Researcher: The target is a phosphopantetheine-binding protein from an unclassified Streptomyces, possibly one domain of it.

Target sequence: MSEPATNTAAHASAPLTRETLLTDIAEVLDEDPGNIGWDDDLLDVGLDSIRLMHLTVRWRAAGVDIALLDLATETTPGAWWDLIQAADGHRQEATTPPTP

Starting nanobody, numbered sequentially along the chain: DVQLVESGGGLVQPGGSLRLSCAASESLRNIQLIAWYRQGPGEQRELVAVIFSDDIAYYADSVKGRFTISRDNAKNMVYLLMSNLRPEDTAVYYCNRSASSPWGQGTQVTVSS

Backbone model:
């Protein structure tokens, strides 16, 4: 079901979900997504400069307006999700009806 | 937990240079990332430079080309060499391994003529 090649080919249209966020992180870390907690410090799980750059490039290619330094500020999946949601919220604000 | 202690701040003239030091209480090999942050008067703390254990470094646009971060694993030290200092670089400087880790007291840098 989750084919990595399909995601690469369709990066311009697919939004990032919490599940795909963890899958992307796990793939770069060569880990099982089930072994990565939402509040785990990814630096303790094997994140390094090269892997962080790869994630930054992948997510920017998918249209997420983030920079490497933003990710480096706090290296947990939860903090990254918040950054991605804030970036996506700016893009969606022009087309989505307001929610009360 | 790892203790990080900042030092080396002071008063310097515009265009001057200063080197800040960050002393770690444990081996830097156990610390994948160390960063320098700064907080100016009435401002939020901002990240200015980060260095990874493989010596790859990244910089905020506001300091790129003027600041150099480096690490010396033998001495358990991380340094921030600041050159061509400007009044807007005036801030308390902190080193930390993440924004969620406890902050030290920092070291004051004041750039004034």
């Amino acid at each position: 079901m989750s084919e990595p090649a399909t995601n690469t080919a369709a990066h311009a249209s697919a939004p990032l979900t919490r599940e795909t966020l963890l899958t992307d992180i796990a793939e770069v870390l060569d880990e099982d997504p089930g072994n990565i907690g939402w509040d785990d410090d990814l630096l303790d799980v094997g994140l390094d400069s090269i892997r962080l750059m790869h994630l930054t490039v992948r997510w920017r290619a998918a249209g997420v307006d983030i920079a490497l330094l933003d990710l480096a500020t706090e290296t947990t999946p939860g903090a990254w999700w918040d950054l991605i949601q804030a970036a996506d919220g700016h893009r969606q604000e022009a087309t989505t009806p307001p929610t009360p | 937990d790892v203790q990080l202690v900042e030092s080396g701040g002071g008063l310097v003239q515009p265009g001057g240079s200063l080197r800040l030091s960050c002393a770690a209480s444990e081996s830097l090999r156990n610390i994948q990332l160390i960063a320098w942050y700064r907080q100016g008067p009435g401002e939020q703390r901002e990240l200015v430079a980060v260095i990874f254990s493989d010596d790859i470094a990244y910089y905020a646009d506001s300091v790129k080309g003027r600041f150099t971060i480096s690490r010396d694993n033998a001495k358990n030290m991380v340094y921030l060499l600041m050159s061509n200092l400007r009044p807007e670089d005036t801030a308390v400087y902190y080193c930390n391994r993440s924004a969620s880790s406890p902050w030290g007291q920092g070291t004051q840098v004041t750039v004034s003529s």

Modeller: All structures and binding outcomes here are computed, not measured.

Researcher: The first mutant has Phe52Gln and Ile56Gln in the binder's CDR2, and Ala99Gln in CDR3. Phe52 rests against target Asp48, Ser49 and Leu52, Ile56 touches target Ser49, and Ala99 hydrogen-bonds to target Thr73, backbone to backbone. What happens?

Modeller: It scores far below the starting design, with no reliable placement on the target. Polar glutamines may be poor substitutes for these nonpolar side chains, though their effects cannot be separated.

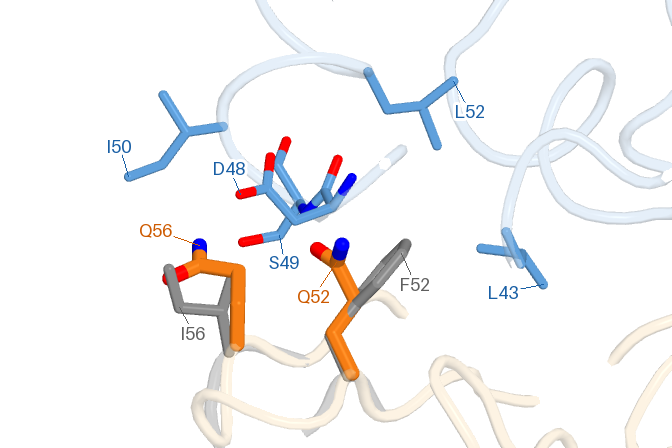
Phe52Gln and Ile56Gln overlaid on the earlier pose near target Asp48, Ser49 and Leu52, with old side chains gray, new ones orange and target residues blue. Throughout, dashed lines are the polar contacts of just the one model drawn; some don't hold up in repeat predictions, and the text doesn't count them.

Researcher: What about Tyr58Leu? This CDR2 tyrosine lies against target Met53 and Leu68.

Modeller: The prediction is about level, so the starting design stays. Leu58 meets target Leu68 and Leu69. Polar bonds appear elsewhere, including a salt bridge from binder Arg97 to target Asp44, while binder Gln32, Phe52 and Ile56 lose contacts. Gains and losses may cancel.

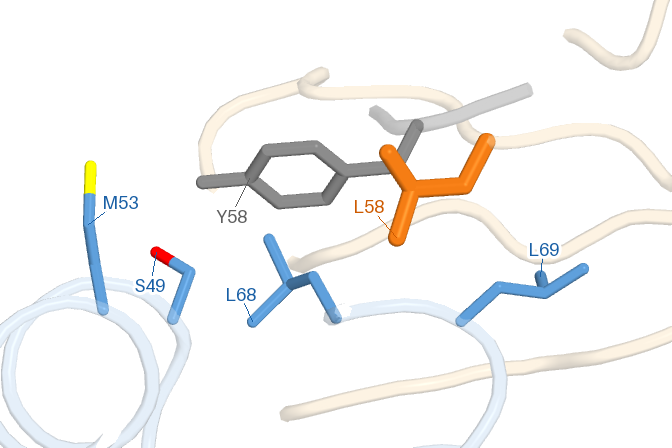
Tyr58Leu with target Met53, Leu68 and Leu69.

Researcher: And Ser98Lys, in CDR3? The serine only grazes target Thr73.

Modeller: It comes out ahead in the prediction and becomes the best design so far. Lys98 forms salt bridges with target Asp41 and Asp44. A long, positive side chain reaching this acidic patch probably outweighs the losses elsewhere, which include binder Ala99's backbone bond to target Thr73.

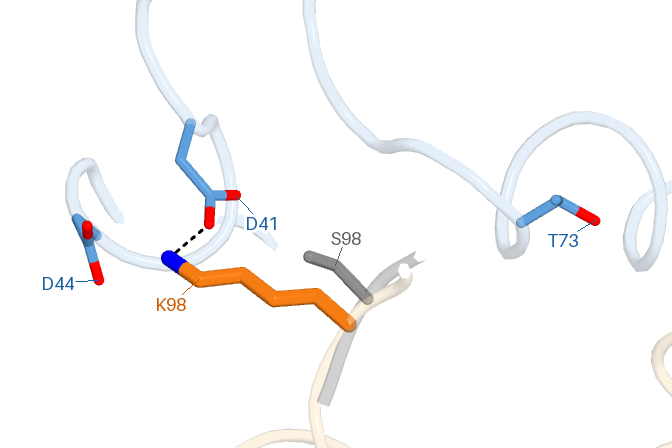
Ser98Lys with target Asp41, Asp44 and Thr73.

Researcher: On that design, take Gln32Pro, Phe52Lys and Ala99Val. Gln32, in CDR1, touches target Leu43 and Asp48, Phe52 meets target Asp48 and Ser49, and Ala99 brushes target Thr73.

Modeller: This mutant is much less likely to bind, by the model, and its position is uncertain. Proline restricts the loop, lysine removes a flat ring, and valine adds branching beside the backbone. Any of these could contribute.

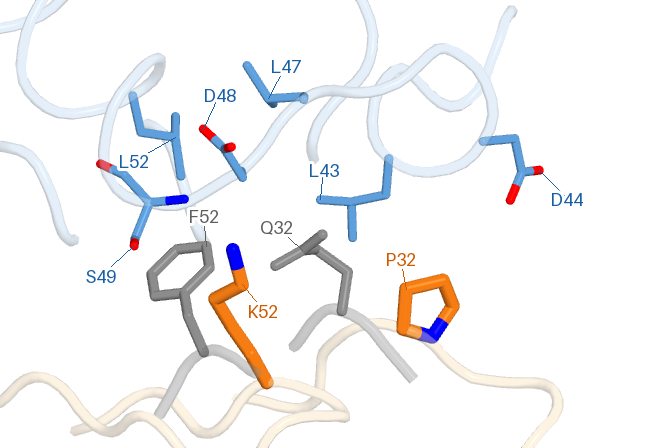
Phe52Lys and Gln32Pro with target Leu43, Asp48, Ser49 and Leu52.

Researcher: Suppose the replacements are Phe52Leu, Tyr59Leu and Ala99Val. Phe52 and Ala99 start from the same contacts, and Tyr59, in CDR2, just reaches target Leu69.

Modeller: They are predicted to destabilize the complex greatly, leaving no dependable pose. Leucine keeps position 52 hydrophobic, so perhaps the ring's shape matters too, but the other replacements could also be responsible.

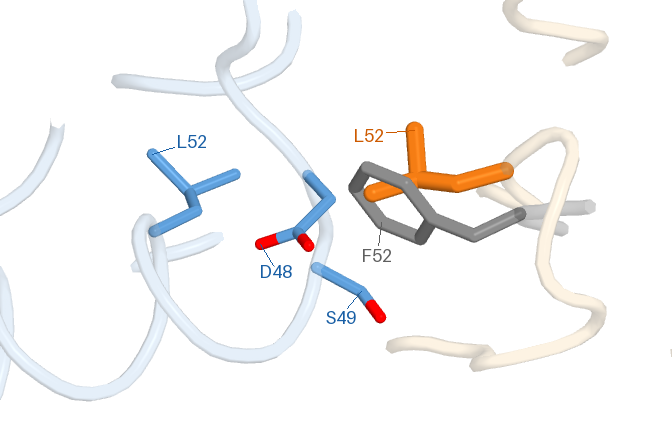
Phe52Leu with target Asp48, Ser49 and Leu52.

Researcher: How does Ser101Ala fare? This CDR3 serine has no lasting contact with the target.

Modeller: It scores about the same and is not kept. Alanine also stays clear of the target, although binder framework residue Leu47 regains contact with target Thr73. The hydroxyl seems dispensable.

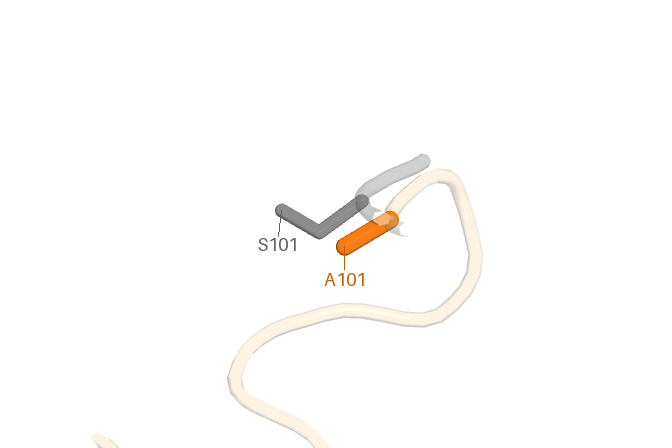
Ser101Ala, with no target residue close enough to draw.

Researcher: Consider Leu33Phe, Ile56Pro and Tyr58Phe. Leu33, in CDR1, touches target Leu43, Ile56 meets target Ser49, and Tyr58 covers target Met53 and Leu68.

Modeller: The prediction puts it behind the best design so far. The phenylalanines keep the old contacts, and Phe58 adds target Ser49, which Pro56 hardly reaches. CDR3 gains contacts with target Glu74 and Asp41, but Lys98 loses its salt bridge to that aspartate. That loss and the looser fit at 56 may explain the drop.

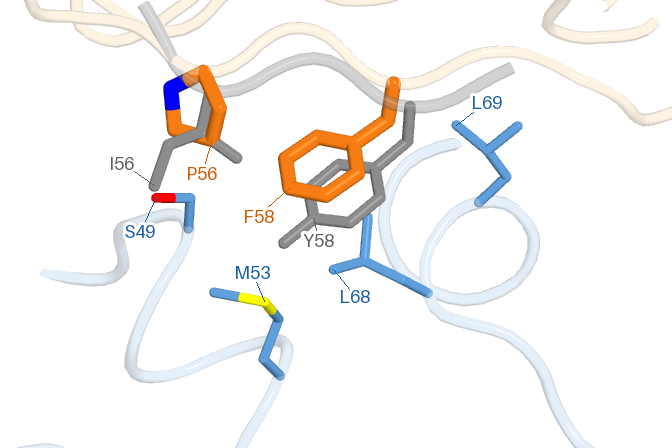
Tyr58Phe and Ile56Pro with target Ser49, Met53, Leu68 and Leu69.

Researcher: What of Gln32Lys, Ile34Val and Tyr58His? Gln32 touches target Leu43 and Asp48, Ile34 in CDR1 has no steady partner, and Tyr58 lies against target Met53 and Leu68.

Modeller: This one scores above the best design so far and replaces it. Lys32 keeps target Leu43, His58 keeps target Leu68, and Val34 makes no regular contact. Binder Ala99 recovers its backbone bond to target Thr73 and adds one to Glu74, while binder Leu47 again meets target Thr73. Better seating of CDR3 may be the reason, though no single replacement can be credited.

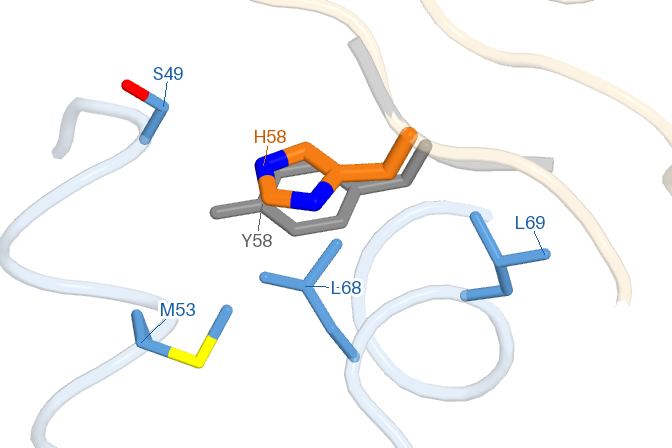
Tyr58His with target Met53, Leu68 and Leu69.

Researcher: From there, what do Arg29Ser in CDR1 and Ser53Gly and Asp55Asn in CDR2 do? None of the old residues touches the target consistently.

Modeller: Predicted binding is essentially unchanged, and they are not carried forward. The new residues also make no steady contact, which fits a neutral result.

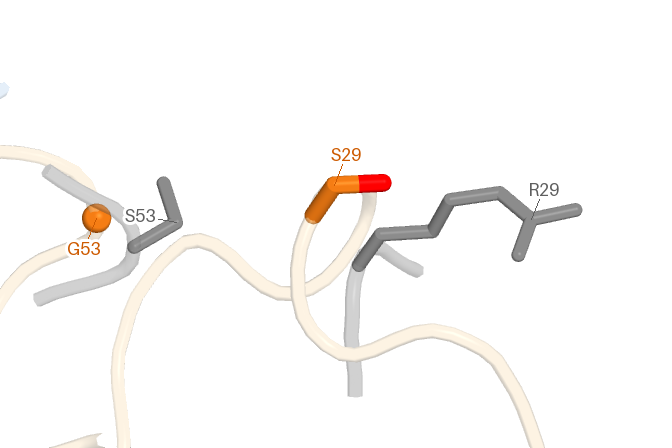
Arg29Ser and Ser53Gly, with no target residue within drawing range.

Researcher: Take Val50Ala, Tyr59Glu and Ala99Arg. Val50, in CDR2, presses against target Leu69, which Tyr59 only skims. Ala99's backbone bonds to target Thr73 and Glu74.

Modeller: It falls far behind in the prediction. Arg99 preserves the backbone bonds and leans on target Thr73, but Ala50 and Glu59 scarcely reach target Leu69, and binder Leu33 loses target Leu43. Poorer hydrophobic packing is a plausible cause, and glutamate may be unwelcome beside a leucine.

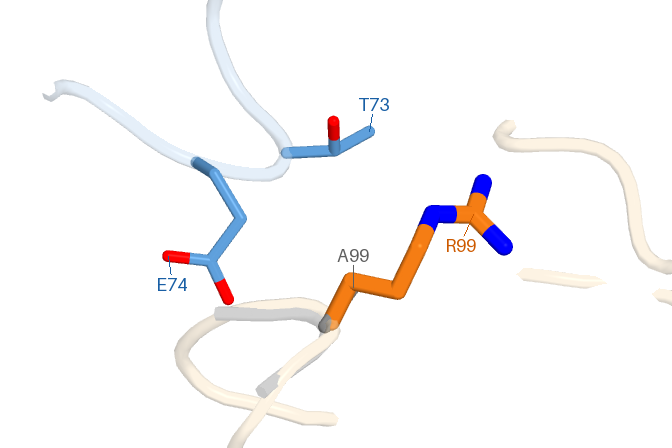
Ala99Arg with target Thr73 and Glu74.

Researcher: What about Phe52Thr alone? The ring sits against target Asp48, Ser49 and Leu52.

Modeller: By the model, binding becomes much less likely, and no convincing pose emerges. Here the loss belongs to one replacement. Threonine is probably too small and polar to cover the start of this target helix as the ring does.

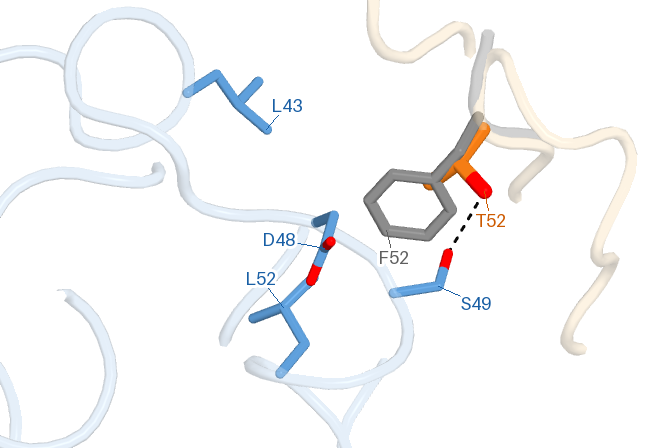
Phe52Thr with target Leu43, Asp48, Ser49 and Leu52.

Researcher: Now combine Ser53Gly, Asp55Asn and Ser101Ala, all at binder positions without a persistent target contact.

Modeller: The combination is predicted to stabilize the complex and becomes the best design so far. The new residues have no steady partners either, so contacts do not explain it. Each appeared earlier in a neutral mutant. Loop flexibility or the removal of a negative charge might matter, but that is conjecture.

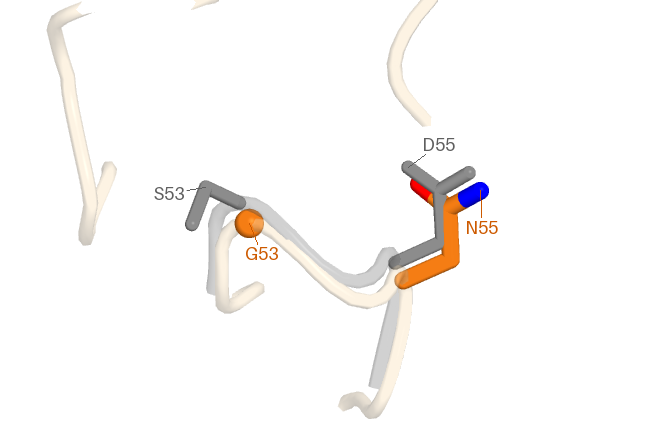
Ser53Gly and Asp55Asn, with no target residue near enough to show.

Researcher: How about Lys32Leu, Leu33Glu and Ala99Gln on that design? Lys32 touches target Leu43, Leu33 meets target Leu43 and Ala72, and Ala99 has its backbone bonds to target Thr73 and Glu74.

Modeller: The mutant scores far lower and cannot be placed with confidence. Glu33 would put a charge against a nonpolar patch, and losing Lys32 makes the binder more negative still beside an acidic surface. Gln99 may contribute too.

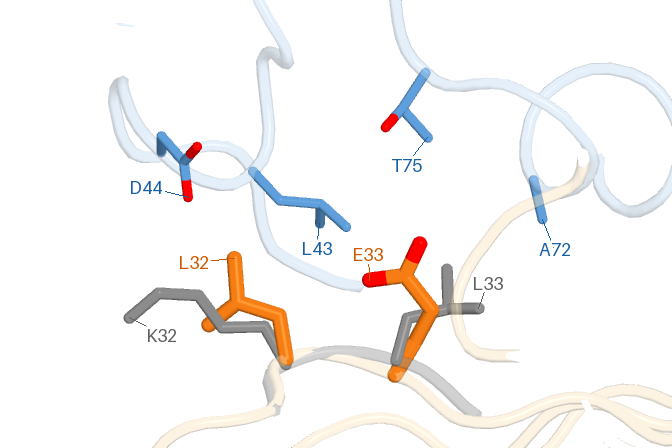
Leu33Glu and Lys32Leu overlaid on the earlier pose, with target Leu43, Asp44 and Ala72.

Researcher: And Lys32Arg, Lys98Phe and Ser100Asp? Lys32 touches target Leu43. In this design Lys98 lies against target Glu74, to which CDR3's Ser100 hydrogen-bonds through both backbone and side chain.

Modeller: A large destabilization is predicted, with no trustworthy pose. Arginine preserves the charge at 32, so suspicion falls more on CDR3, which loses a positive charge and gains a negative one beside target Glu74.

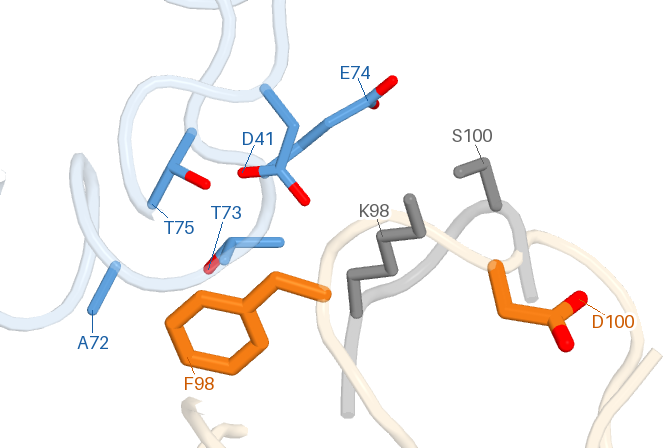
Lys98Phe and Ser100Asp with target Asp41, Thr73 and Glu74.

Researcher: What happens with Arg29Ser, Lys32Gln and Asn55Asp? Of these, only Lys32 has a steady partner, target Leu43.

Modeller: It scores below the best design so far. Gln32 still touches target Leu43 and the others remain unengaged, so contacts offer no explanation. Each replacement makes the binder more negative, which may weaken its attraction to this acidic target.

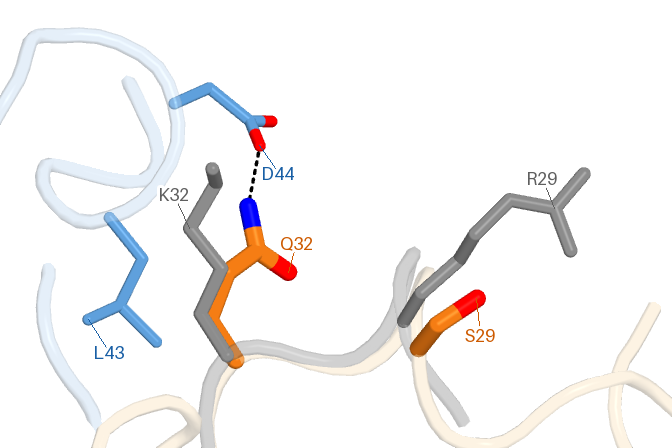
Lys32Gln and Arg29Ser with target Leu43 and Asp44.

Researcher: Consider Tyr59Phe, Lys98Glu and Ser100Phe. Tyr59 grazes target Leu69, Lys98 rests against target Glu74, and Ser100 hydrogen-bonds to that glutamate.

Modeller: The model finds this mutant much less likely to bind and gives it no settled position. Glu98 would probably repel the nearby target carboxylates, and Phe100 lacks the serine's hydrogen-bonding hydroxyl. Their shares of the loss are unknown.

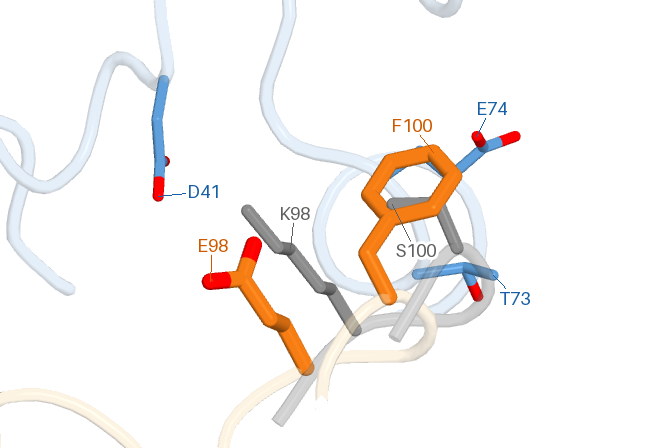
Lys98Glu and Ser100Phe with target Asp41, Thr73 and Glu74.

Researcher: What about Leu33Trp, Lys98Asn and Ala99Phe? Leu33 touches target Leu43 and Ala72, Lys98 meets target Glu74, and Ala99's backbone bonds to target Thr73 and Glu74.

Modeller: It comes out far behind in the prediction. Trp33 extends its reach to target Leu52 and Thr75, Asn98 hydrogen-bonds to target Asp41, and Phe99 leans on target Glu74. However, the hydrogen bonds from binder positions 99 and 100 disappear. The added contacts apparently cannot make up for those bonds and the lysine's charge.

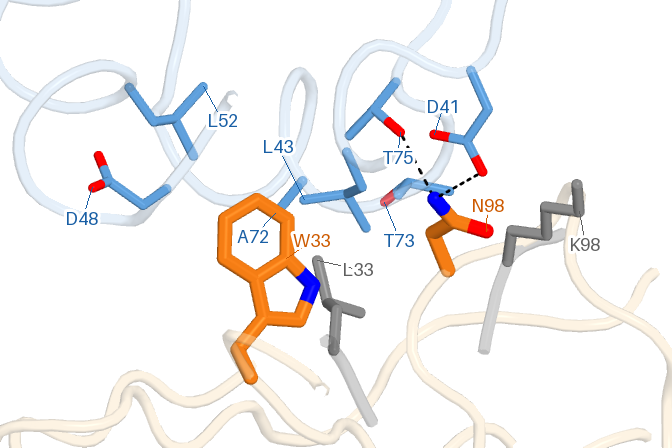
Leu33Trp and Lys98Asn with target Asp41, Leu43, Leu52, Ala72 and Thr75.

Researcher: And Phe52Ser by itself, where the ring meets target Asp48, Ser49 and Leu52?

Modeller: It scores far below the best design so far, with no credible pose. As with threonine, a small hydroxyl side chain seems unable to supply the ring's broad packing surface.

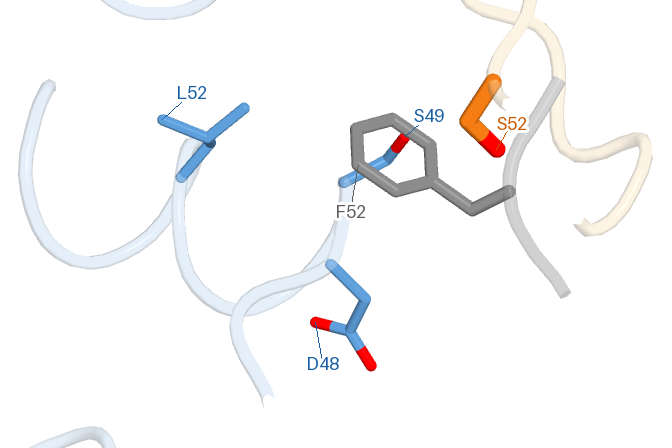
Phe52Ser with target Asp48, Ser49 and Leu52.

Researcher: Which design is best overall?

Modeller: The one carrying Gln32Lys, Ile34Val, Ser53Gly, Asp55Asn, Tyr58His, Ser98Lys and Ser101Ala. It scores far above the start, and its predicted interface is confident.

Its sequence is: DVQLVESGGGLVQPGGSLRLSCAASESLRNIKLVAWYRQGPGEQRELVAVIFGDNIAHYADSVKGRFTISRDNAKNMVYLLMSNLRPEDTAVYYCNRKASAPWGQGTQVTVSS

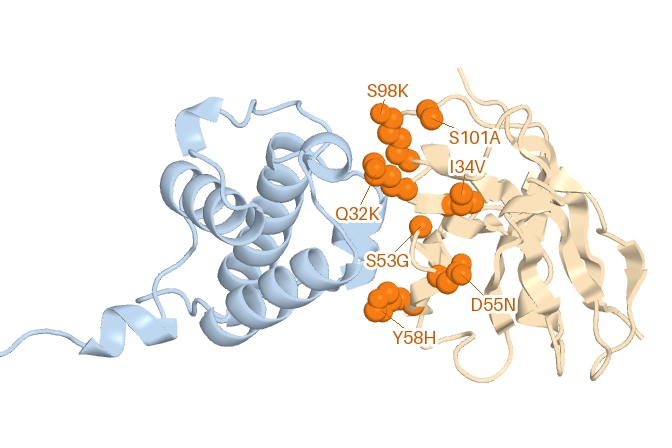
The whole final complex, with the target pale blue, the binder pale orange and side chains that differ from the start as orange spheres.

Researcher: What does this target want from a binder?

Modeller: The predictions favor phenylalanine at binder position 52, against target Asp48, Ser49 and Leu52, with binder Asp54 and Ile56 also engaging that serine. Nonpolar side chains at binder positions 33, 47 and 50 cover target Leu43, Ala72 and Leu69. Position 58, beside target Leu68, is more tolerant, accepting tyrosine, leucine or histidine.

In CDR3 they favor lysine at 98 near the target's acidic residues, alanine at 99 with its backbone bonded to target Thr73 and Glu74, and serine at 100 bonded to that glutamate. Lysine at 32 may help through its charge.

The clearest thing to avoid is a small polar residue at 52. The predictions also discourage adding negative charge, shrinking Val50 and enlarging Ala99, though those changes appear only alongside other replacements.